# Nanobody variants against a bacterial CoA-binding domain-containing protein

Target, a bacterial CoA-binding domain-containing protein: MGEELIKDFLGQKYFAVIGSFRNPGKVAYRILMTLKEKGYVVYPVNPKTKAVEGLVCYASIKDIPAQIDVADMVTPPAITEKIVRECREKGIKRVWFQPGAESEEAVKFCDENGIKSVHGICLMAKASNAGARP

Starting nanobody, numbered sequentially along the chain: EVQLVESGGGLVQAGGSLRLSCAASGFTVSDYNMYWYRQAPGKEREWVAAILDDGSRSYADSVKGRFTISRDNSKNTVYLQMNSLKPEDTAVYYCNVNIRIAAGSGKQYWGQGTQVTVSS

Computed backbone of the complex, before any changes:
């Protein structure tokens, strides 16, 4: 059940990563770099950061100048709850909550709005097995 | 071949209206999320509006209440009705689709854009 959903998410191409990129030890930073290395198109999002390793960092998911297939949440649950509403507005249909980012309300919002969600599983550990490259 | 061709741009006075068209070929517009973006000189491309595959519509805060996205499935065309235009709406407007093709083609396609210029 969960394997097919993870396969669907990792078969996409355009990923937003929302979290802290202050240093290489941050989970969001490592996920961003892992996805980029595996050939995904990645967009870092943080309201207080302008750039990450030469990539433009966007203040919000709605500022990204392209459609997004998967939003990867590396945020506290209260922040996550705000961002899933932006996902609905921008038409993002896949949200991956990293461990600790989800809340019952955020998951319920996704369910009620036709947004597929994954939680409780680290994206970085799964991305190495993805067939995302054409 | 996937193609998007925008038209309907032009010069208009503030307060005026324009209707942009995005004629699509190579795919069916109702099967995908269709978006309008715009880019003013010296600025990054910004999202304007979306019509999703389920028919729901959404807008950037700066255009809510003034712009309406729609589609005509018989003509395979998406529209952006722009009312109460302001000088800050001046930009090249692009339509965009994200198509997930397994054959290694790019997933996002963009038209060449249509210029909208709003004079004060």
């Amino acid at each position: 059940m969960g394997e097919e959903l993870i396969k669907d998410f990792l078969g996409q191409k355009y990923f937003a990563v929302i979290g802290s990129f202050r240093n290489p030890g941050k989970v969001a930073y490592r996920i961003l770099m892992t996805l980029k290395e595996k050939g995904y198109v990645v967009y870092p999002v943080n309201p207080k950061t302008k750039a990450v390793e030469g990539l433009v960092c966007y203040a919000s998911i709605k500022d990204i100048p392209a459609q997004i297939d998967v939003a990867d949440m590396v945020t506290p649950p209260a922040i996550t709850e705000k961002i899933v509403r932006e996902c609905r507005e921008k038409g993002i249909k896949r949200v991956w909550f990293q461990p600790g980012a989800e809340s019952e309300e955020a998951v319920k919002f996704c369910d009620e709005n036709g947004i597929k969600s994954v939680h409780g599983i680290c994206l970085m550990a799964k991305a190495s097995n993805a067939g995302a490259r054409p | 071949e996937v193609q998007l061709v925008e038209s309907g741009g032009g010069l208009v006075q503030a307060g005026g209206s324009l209707r942009l068209s995005c004629a699509a070929s190579g795919f069916t517009v109702s099967d995908y999320n269709m978006y309008w973006y715009r880019q003013a000189p010296g600025k990054e491309r910004e999202w304007v509006a979306a019509i999703l595959d389920d028919g729901s519509r959404s807008y950037a805060d700066s255009v809510k209440g003034r712009f309406t996205i729609s589609r005509d499935n018989s003509k395979n065309t998406v529209y952006l009705q722009m009312n109460s235009l302001k000088p800050e709406d001046t930009a090249v407007y692009y339509c965009n689709v994200n198509i997930r093709i397994a054959a290694g083609s790019g997933k996002q396609y963009w038209g060449q854009g249509t210029q909208v210029t709003v004079s004060s």

None of these binders has been made or assayed; all structures and binding effects are computed predictions.

## 1. Mutant S105R

The thing to know about S105R is that it is predicted to weaken the interaction greatly. Ser105, in the binder's CDR3, has no persistent contact with the target, yet the arginine mutant cannot be placed reliably. The contacts offer no explanation, and the starting design remains the parent.

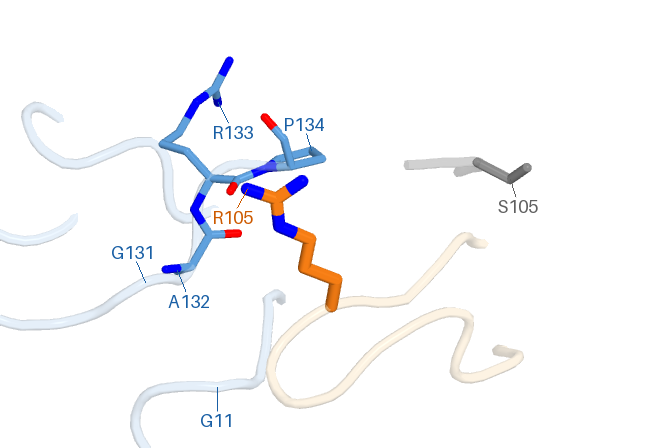
S105R overlaid on the parent's pose near target Gly11 and Arg133, with the old side chain gray, the new one orange and target residues blue. Here and below, any dashes link polar atoms that lie close in one sampled model; the text goes by what most predictions agree on, which may be fewer bonds.

## 2. Mutant Q108N

Applied to the parent, Q108N is predicted to disfavor binding strongly. CDR3 Gln108 lies against target Tyr14 and Gln67 and hydrogen-bonds to the Gln67 backbone. Asparagine, one methylene shorter, keeps that bond but rests on target Ala66 instead. Binder Tyr37 and Arg45 also lose hydrogen bonds to the target backbone. Glutamine's reach probably helps seat this part of the interface.

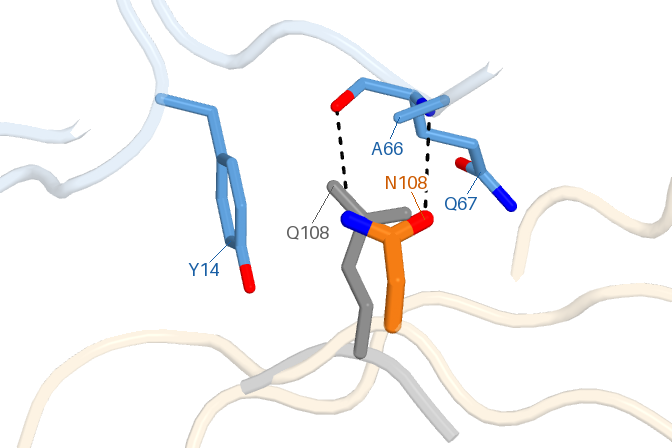
Q108N with target Tyr14, Ala66 and Gln67.

## 3. Mutant D53Y/K107N

For D53Y/K107N, the predicted effect on binding is highly unfavorable. In the parent, CDR2 Asp53 forms a salt bridge with target Lys93, while CDR3 Lys107 only grazes target Tyr14. The mutant has no dependable pose. Losing the charge pair is a plausible cause, but the two changes cannot be separated here.

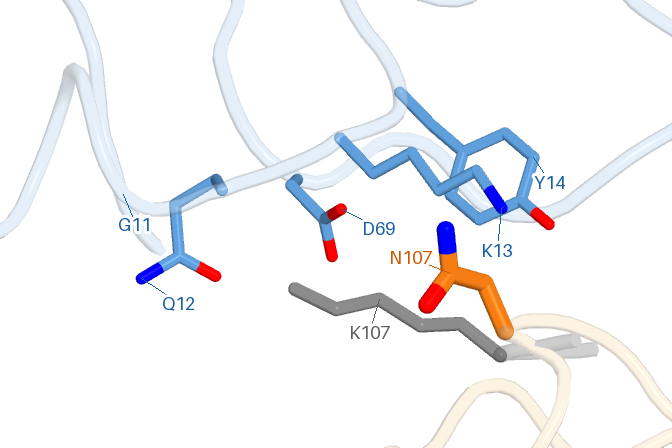
K107N overlaid on the parent's pose near target Lys13 and Tyr14.

## 4. Mutant R100P

R100P is expected to weaken the interaction severely. CDR3 Arg100 hydrogen-bonds to target Gln12 and pairs with target Asp69, despite the like charge of target Arg94 nearby. Proline can supply neither interaction and also restricts the backbone. Either may explain why the mutant's placement is uncertain.

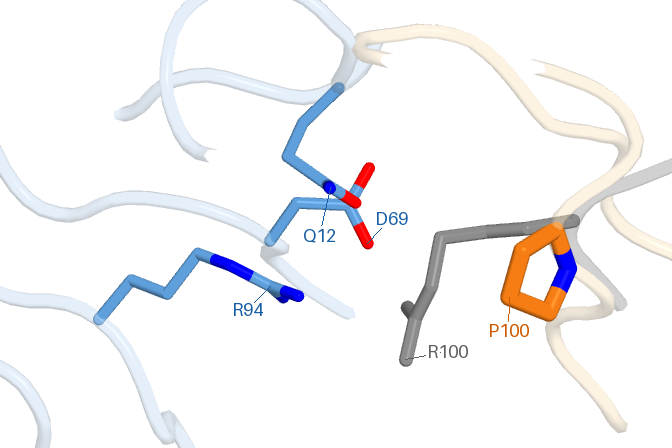
R100P overlaid on the parent's pose near target Gln12, Asp69 and Arg94.

## 5. Mutant Y35F/S58I/Q108R

Applied to the parent, Y35F/S58I/Q108R strongly disfavors binding in the model. CDR1 Tyr35, CDR2 Ser58 and CDR3 Gln108 hydrogen-bond to the backbone of target Lys90, Glu89 and Gln67, respectively. The mutant adopts another pose without these bonds, setting Phe35 against target Lys90, Ile58 against Arg88 and Arg108 against Pro65. Nonpolar contact appears to be a poor substitute, though no single change can be blamed.

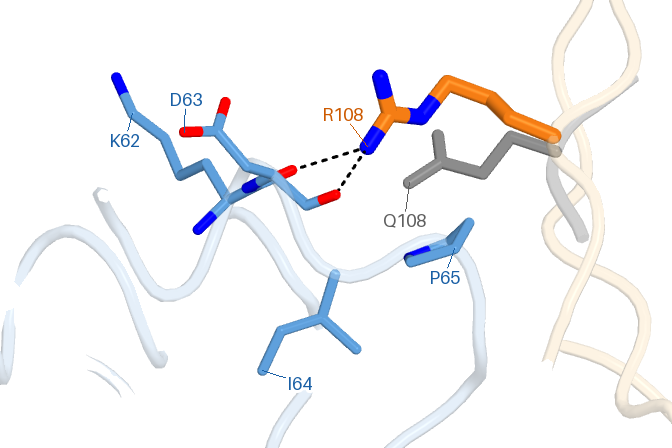
Q108R with target Lys62 and Pro65, the old binder overlaid on the new pose.

## 6. Mutant Y35R

The computed effect of Y35R on binding is very unfavorable. Binder Tyr35 rests against target Gln67 and Lys90 and hydrogen-bonds to the lysine's backbone. With arginine, the binder sits differently and residue 35 only brushes target Glu89 and Lys90. A positive charge is probably unwelcome so close to that lysine.

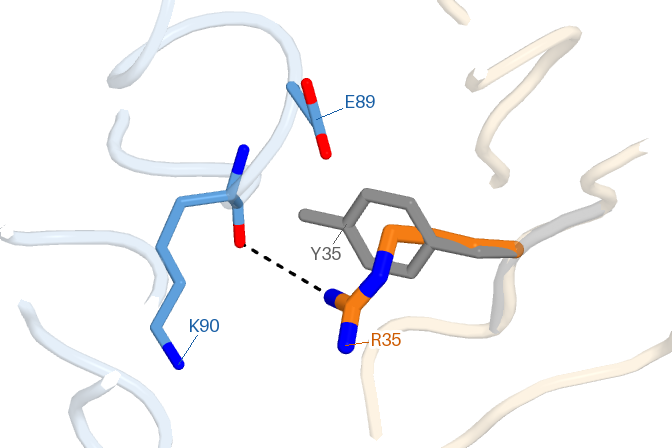
Y35R with target Glu89 and Lys90, the old binder overlaid on the new pose.

## 7. Mutant Y35L/S58G/R100V

Y35L/S58G/R100V is predicted to weaken the interaction sharply. The changes remove the binder hydroxyls that engage the backbone of target Lys90 and Glu89, along with the arginine that reaches target Gln12 and Asp69. None of the new side chains can hydrogen-bond, which may be why no reliable complex emerges.

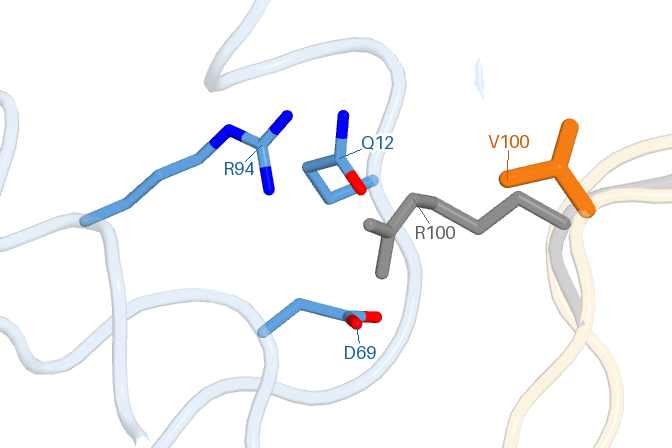
R100V overlaid on the parent's pose near target Gln12, Asp69 and Arg94.

## 8. Mutant S56F/Q108N

On the same parent, S56F/Q108N is expected to disfavor binding. CDR2 Ser56 only skims target Arg88, whereas phenylalanine lies against both Arg88 and Glu89. The pose shifts, however: binder Asn108 bonds to the backbone of target Pro65 instead of Gln67, and binder Asn33 and Tyr37 lose hydrogen bonds. The penalty is milder than for Q108N alone, so the ring may partly compensate.

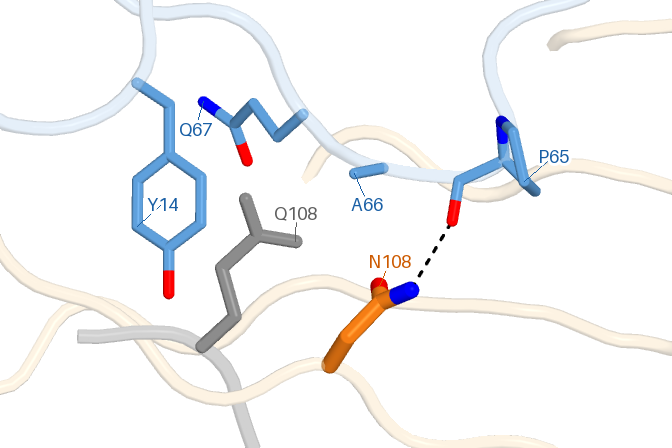
Q108N with target Tyr14, Pro65, Ala66 and Gln67.

## 9. Mutant S56Y/G104R/K107D

For S56Y/G104R/K107D, the predicted effect on binding is favorable. All three binder positions previously made only glancing contact. Tyr56 now rests on target Arg88, CDR3 Arg104 lies against target Arg133 despite their like charges, and Asp107 hydrogen-bonds to target Tyr14. Acid in place of base may also suit the neighboring target Lys13. The individual contributions are unresolved, and all three changes enter the new parent.

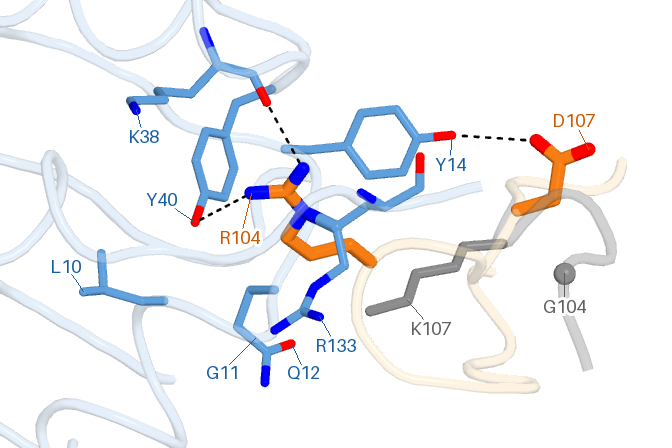
G104R/K107D with target Tyr14, Tyr40 and Arg133, the old binder overlaid on the new pose.

## 10. Mutant D53Y

The thing to know about D53Y by itself is that it is predicted to weaken the interaction. Binder Tyr53 still touches target Lys93, but the salt bridge is gone, and a new hydrogen bond from binder Tyr35 to target Gln67 does not make up the difference. The lysine seems better served by an opposite charge than by a ring.

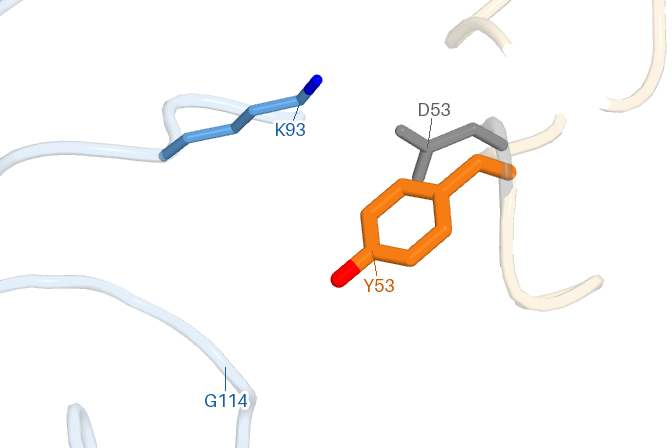
D53Y with target Lys93 and Gly114.

## 11. Mutant A103P

Applied to the parent, A103P is predicted to favor binding. Alanine and proline at this CDR3 position both make only slight contact with target Gly11, so the contacts do not account for the gain. Proline may steady the loop in a useful shape. The mutant becomes the parent.

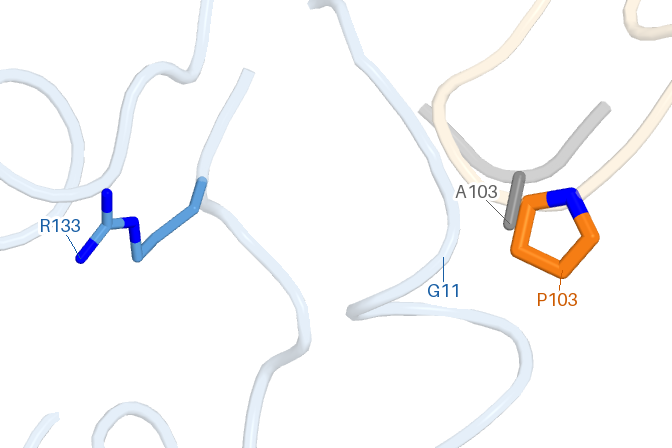
A103P with target Gly11 and Arg133.

## 12. Mutant Y35R

In this newer background, the modelled effect of Y35R on binding is strongly unfavorable. Binder Arg35 stays against target Gln67 but gives up tyrosine's contacts with Lys90. Binder Arg104 gains a hydrogen bond to target Tyr40, while Asn96 and Asp107 lose theirs to target Gln67 and Tyr14. Repulsion from Lys90 would fit both arginine results.

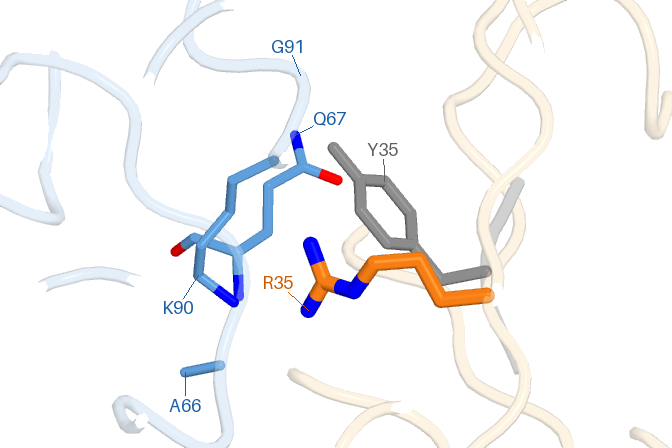
Y35R with target Gln67, Lys90 and Gly91.

## 13. Mutant Y35N/S58G/R104Y

Y35N/S58G/R104Y is expected to leave the interaction about as it is. Binder Asn35 loses target Lys90 but hydrogen-bonds to Gln67, and Gly58 gives up the bond to target Glu89. The parent's Arg104 shares a backbone hydrogen bond with target Gly11 and lies against Gly11, Tyr40 and Ala132; tyrosine contacts just Gly11 and Pro134. Elsewhere, binder Trp47 and Tyr56 gain contact with target Lys90 and Glu89. Gains and losses may cancel, and the parent is retained.

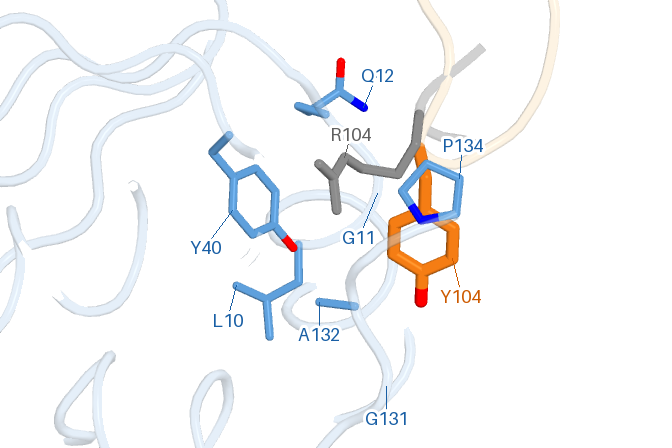
R104Y with target Gly11, Tyr40, Ala132 and Pro134.

## 14. Mutant R104G/D107K/Q108N

Applied to the parent, R104G/D107K/Q108N is predicted to disfavor binding markedly. Binder Gly104 keeps the backbone bond to target Gly11 but has no side chain to cover Tyr40 and Ala132. Lys107 forfeits aspartate's salt bridge with target Lys13 and hydrogen bond to Tyr14, and Asn108 also loses contact with that tyrosine. Because Q108N is costly alone, the cost of the two reversions is unclear.

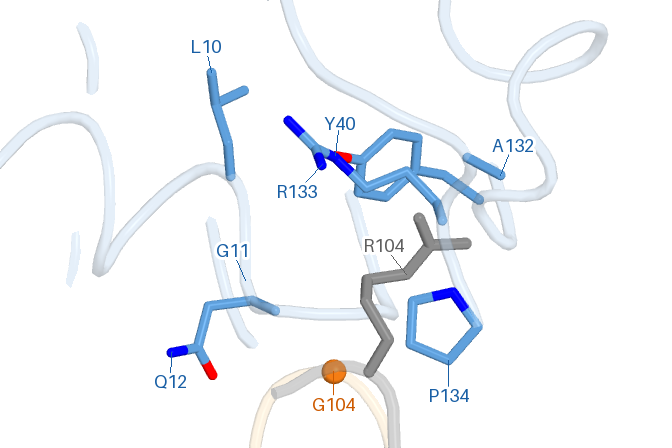
R104G with target Gly11, Tyr40 and Ala132.

## 15. Mutant Y56F/D107R/Q108N

For Y56F/D107R/Q108N, the computed effect on binding is highly unfavorable. Binder Phe56 rests on target Arg88 as tyrosine does. Arg107 loses the interactions with target Lys13 and Tyr14, while Asn108 exchanges close contact with Tyr14 for a hydrogen bond through its own backbone. The two CDR3 changes are the likelier causes, although neither is isolated here.

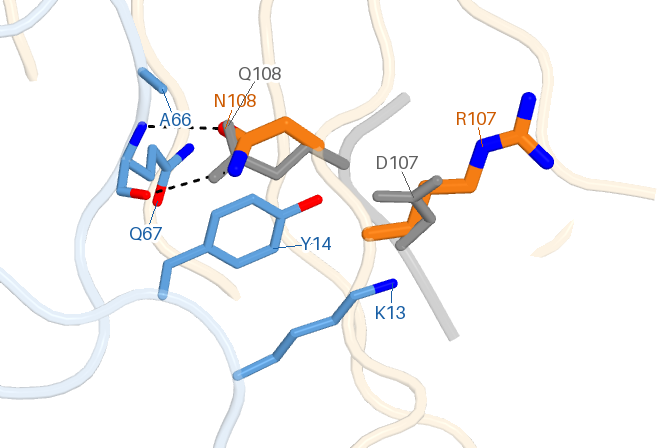
D107R/Q108N with target Lys13, Tyr14, Ala66 and Gln67.

## 16. Mutant Y35D/D53E/G106Y

Y35D/D53E/G106Y is predicted to weaken the interaction greatly. The binder takes a different pose, in which Asp35 pairs with target Lys126 and Glu53 leaves target Lys93 to graze Ser128. CDR3 Gly106 had a backbone hydrogen bond to target Lys13, whereas Tyr106 engages target Lys7 and Leu10. With the whole interface displaced, the result says little about any one change.

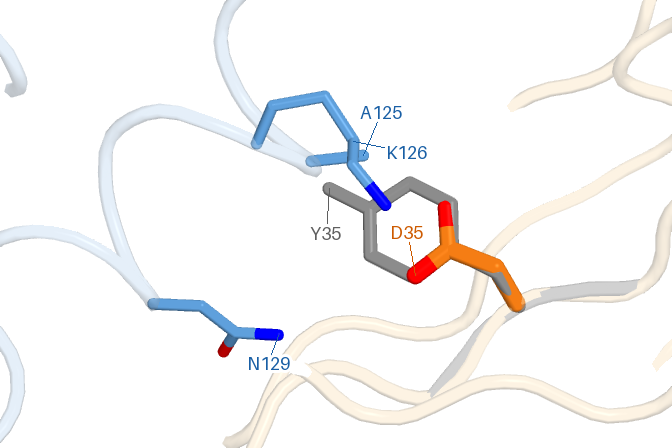
Y35D with target Ala125, Lys126 and Asn129, the old binder overlaid on the new pose.

## 17. Mutant Y35E/P103I

Applied to the parent, Y35E/P103I is expected to favor binding. Binder Glu35 keeps the contact with target Gln67 and replaces the hydrogen bond to Lys90 with a salt bridge. Ile103 settles against target Gly11, which proline only brushed. Binder Asn33 and Trp47 also gain contacts with target Gln67 and Lys90. Charge pairing and a closer fit may both contribute, and both changes are carried forward.

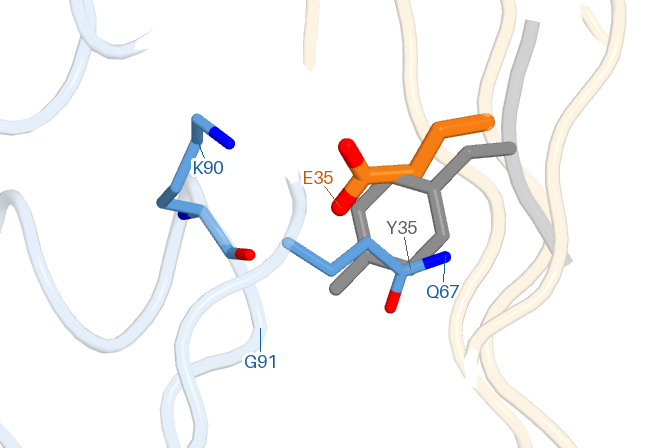
Y35E with target Gln67, Lys90 and Gly91.

## 18. Mutant E35Y/S105L

The predicted effect of E35Y/S105L on binding is strongly unfavorable. Binder Tyr35 recovers its earlier contacts at the expense of the salt bridge with target Lys90. Binder Asn33 loses its bond to target Gln67, although Arg100 regains target Asp69. Neither serine nor leucine at binder position 105 contacts the target consistently, but S105R was costly alone, so the loss cannot be assigned to E35Y only.

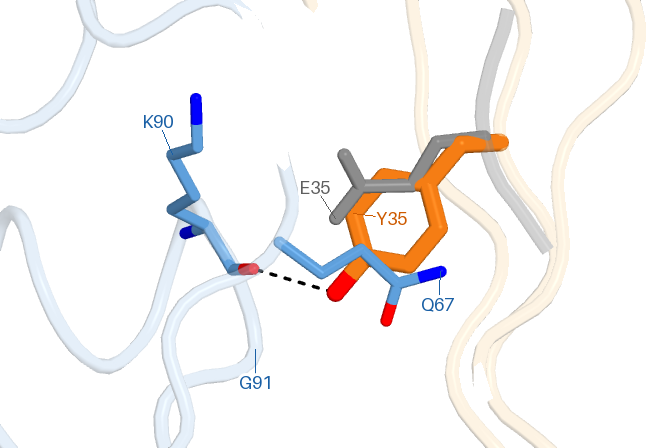
E35Y with target Gln67, Lys90 and Gly91.

## Final design and target preferences

The best design is mutant 17, which carries Y35E/S56Y/A103I/G104R/K107D relative to the start. Its predicted binding is far better than the starting design's, and its interface is modelled with confidence.

Final sequence: EVQLVESGGGLVQAGGSLRLSCAASGFTVSDYNMEWYRQAPGKEREWVAAILDDGYRSYADSVKGRFTISRDNSKNTVYLQMNSLKPEDTAVYYCNVNIRIAIRSGDQYWGQGTQVTVSS

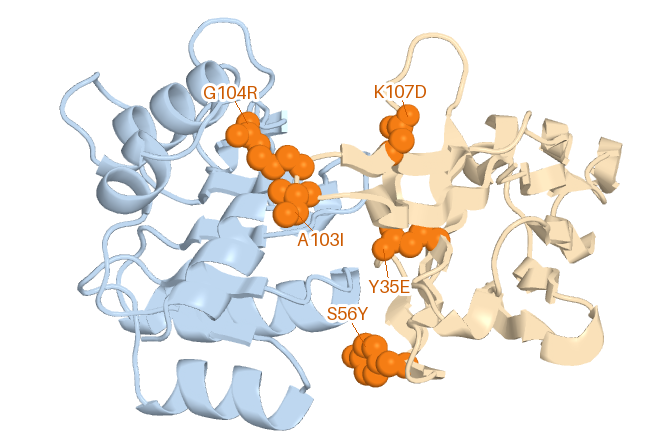
The final complex, with the target pale blue, the binder pale orange and side chains that differ from the start as orange spheres.

The predictions favor a binder that holds the target loop from Pro65 to Asp69 through hydrogen bonds and close contact. Binder Asn33, Tyr37, Arg45, Asn96, Asn98 and Gln108 do this, and Gln108 also reaches target Tyr14.

Around target Arg88 to Lys93, the predictions favor acids facing basic residues: binder Glu35 with Lys90, Asp53 with Lys93 and Asp54 with Arg88. An aromatic ring at binder position 56 covers Arg88, and Ser58 bonds to the backbone of target Glu89.

In CDR3, the favored arrangement sets Ile103 against target Gly11 and extends Arg104 across Tyr40 to the backbone of Lys38, Gly131 and Ala132. Binder Gly106 bonds through its backbone to target Lys13. Asp107 suits that basic neighborhood, although its contacts do not persist in the final model, where binder Arg100 likewise keeps only its contact with target Gln12. Support for the five retained changes comes from combinations.

The clearest things to avoid, each predicted to weaken binding on its own, are arginine at binder position 35 or 105, tyrosine at 53, proline at 100 and asparagine at 108.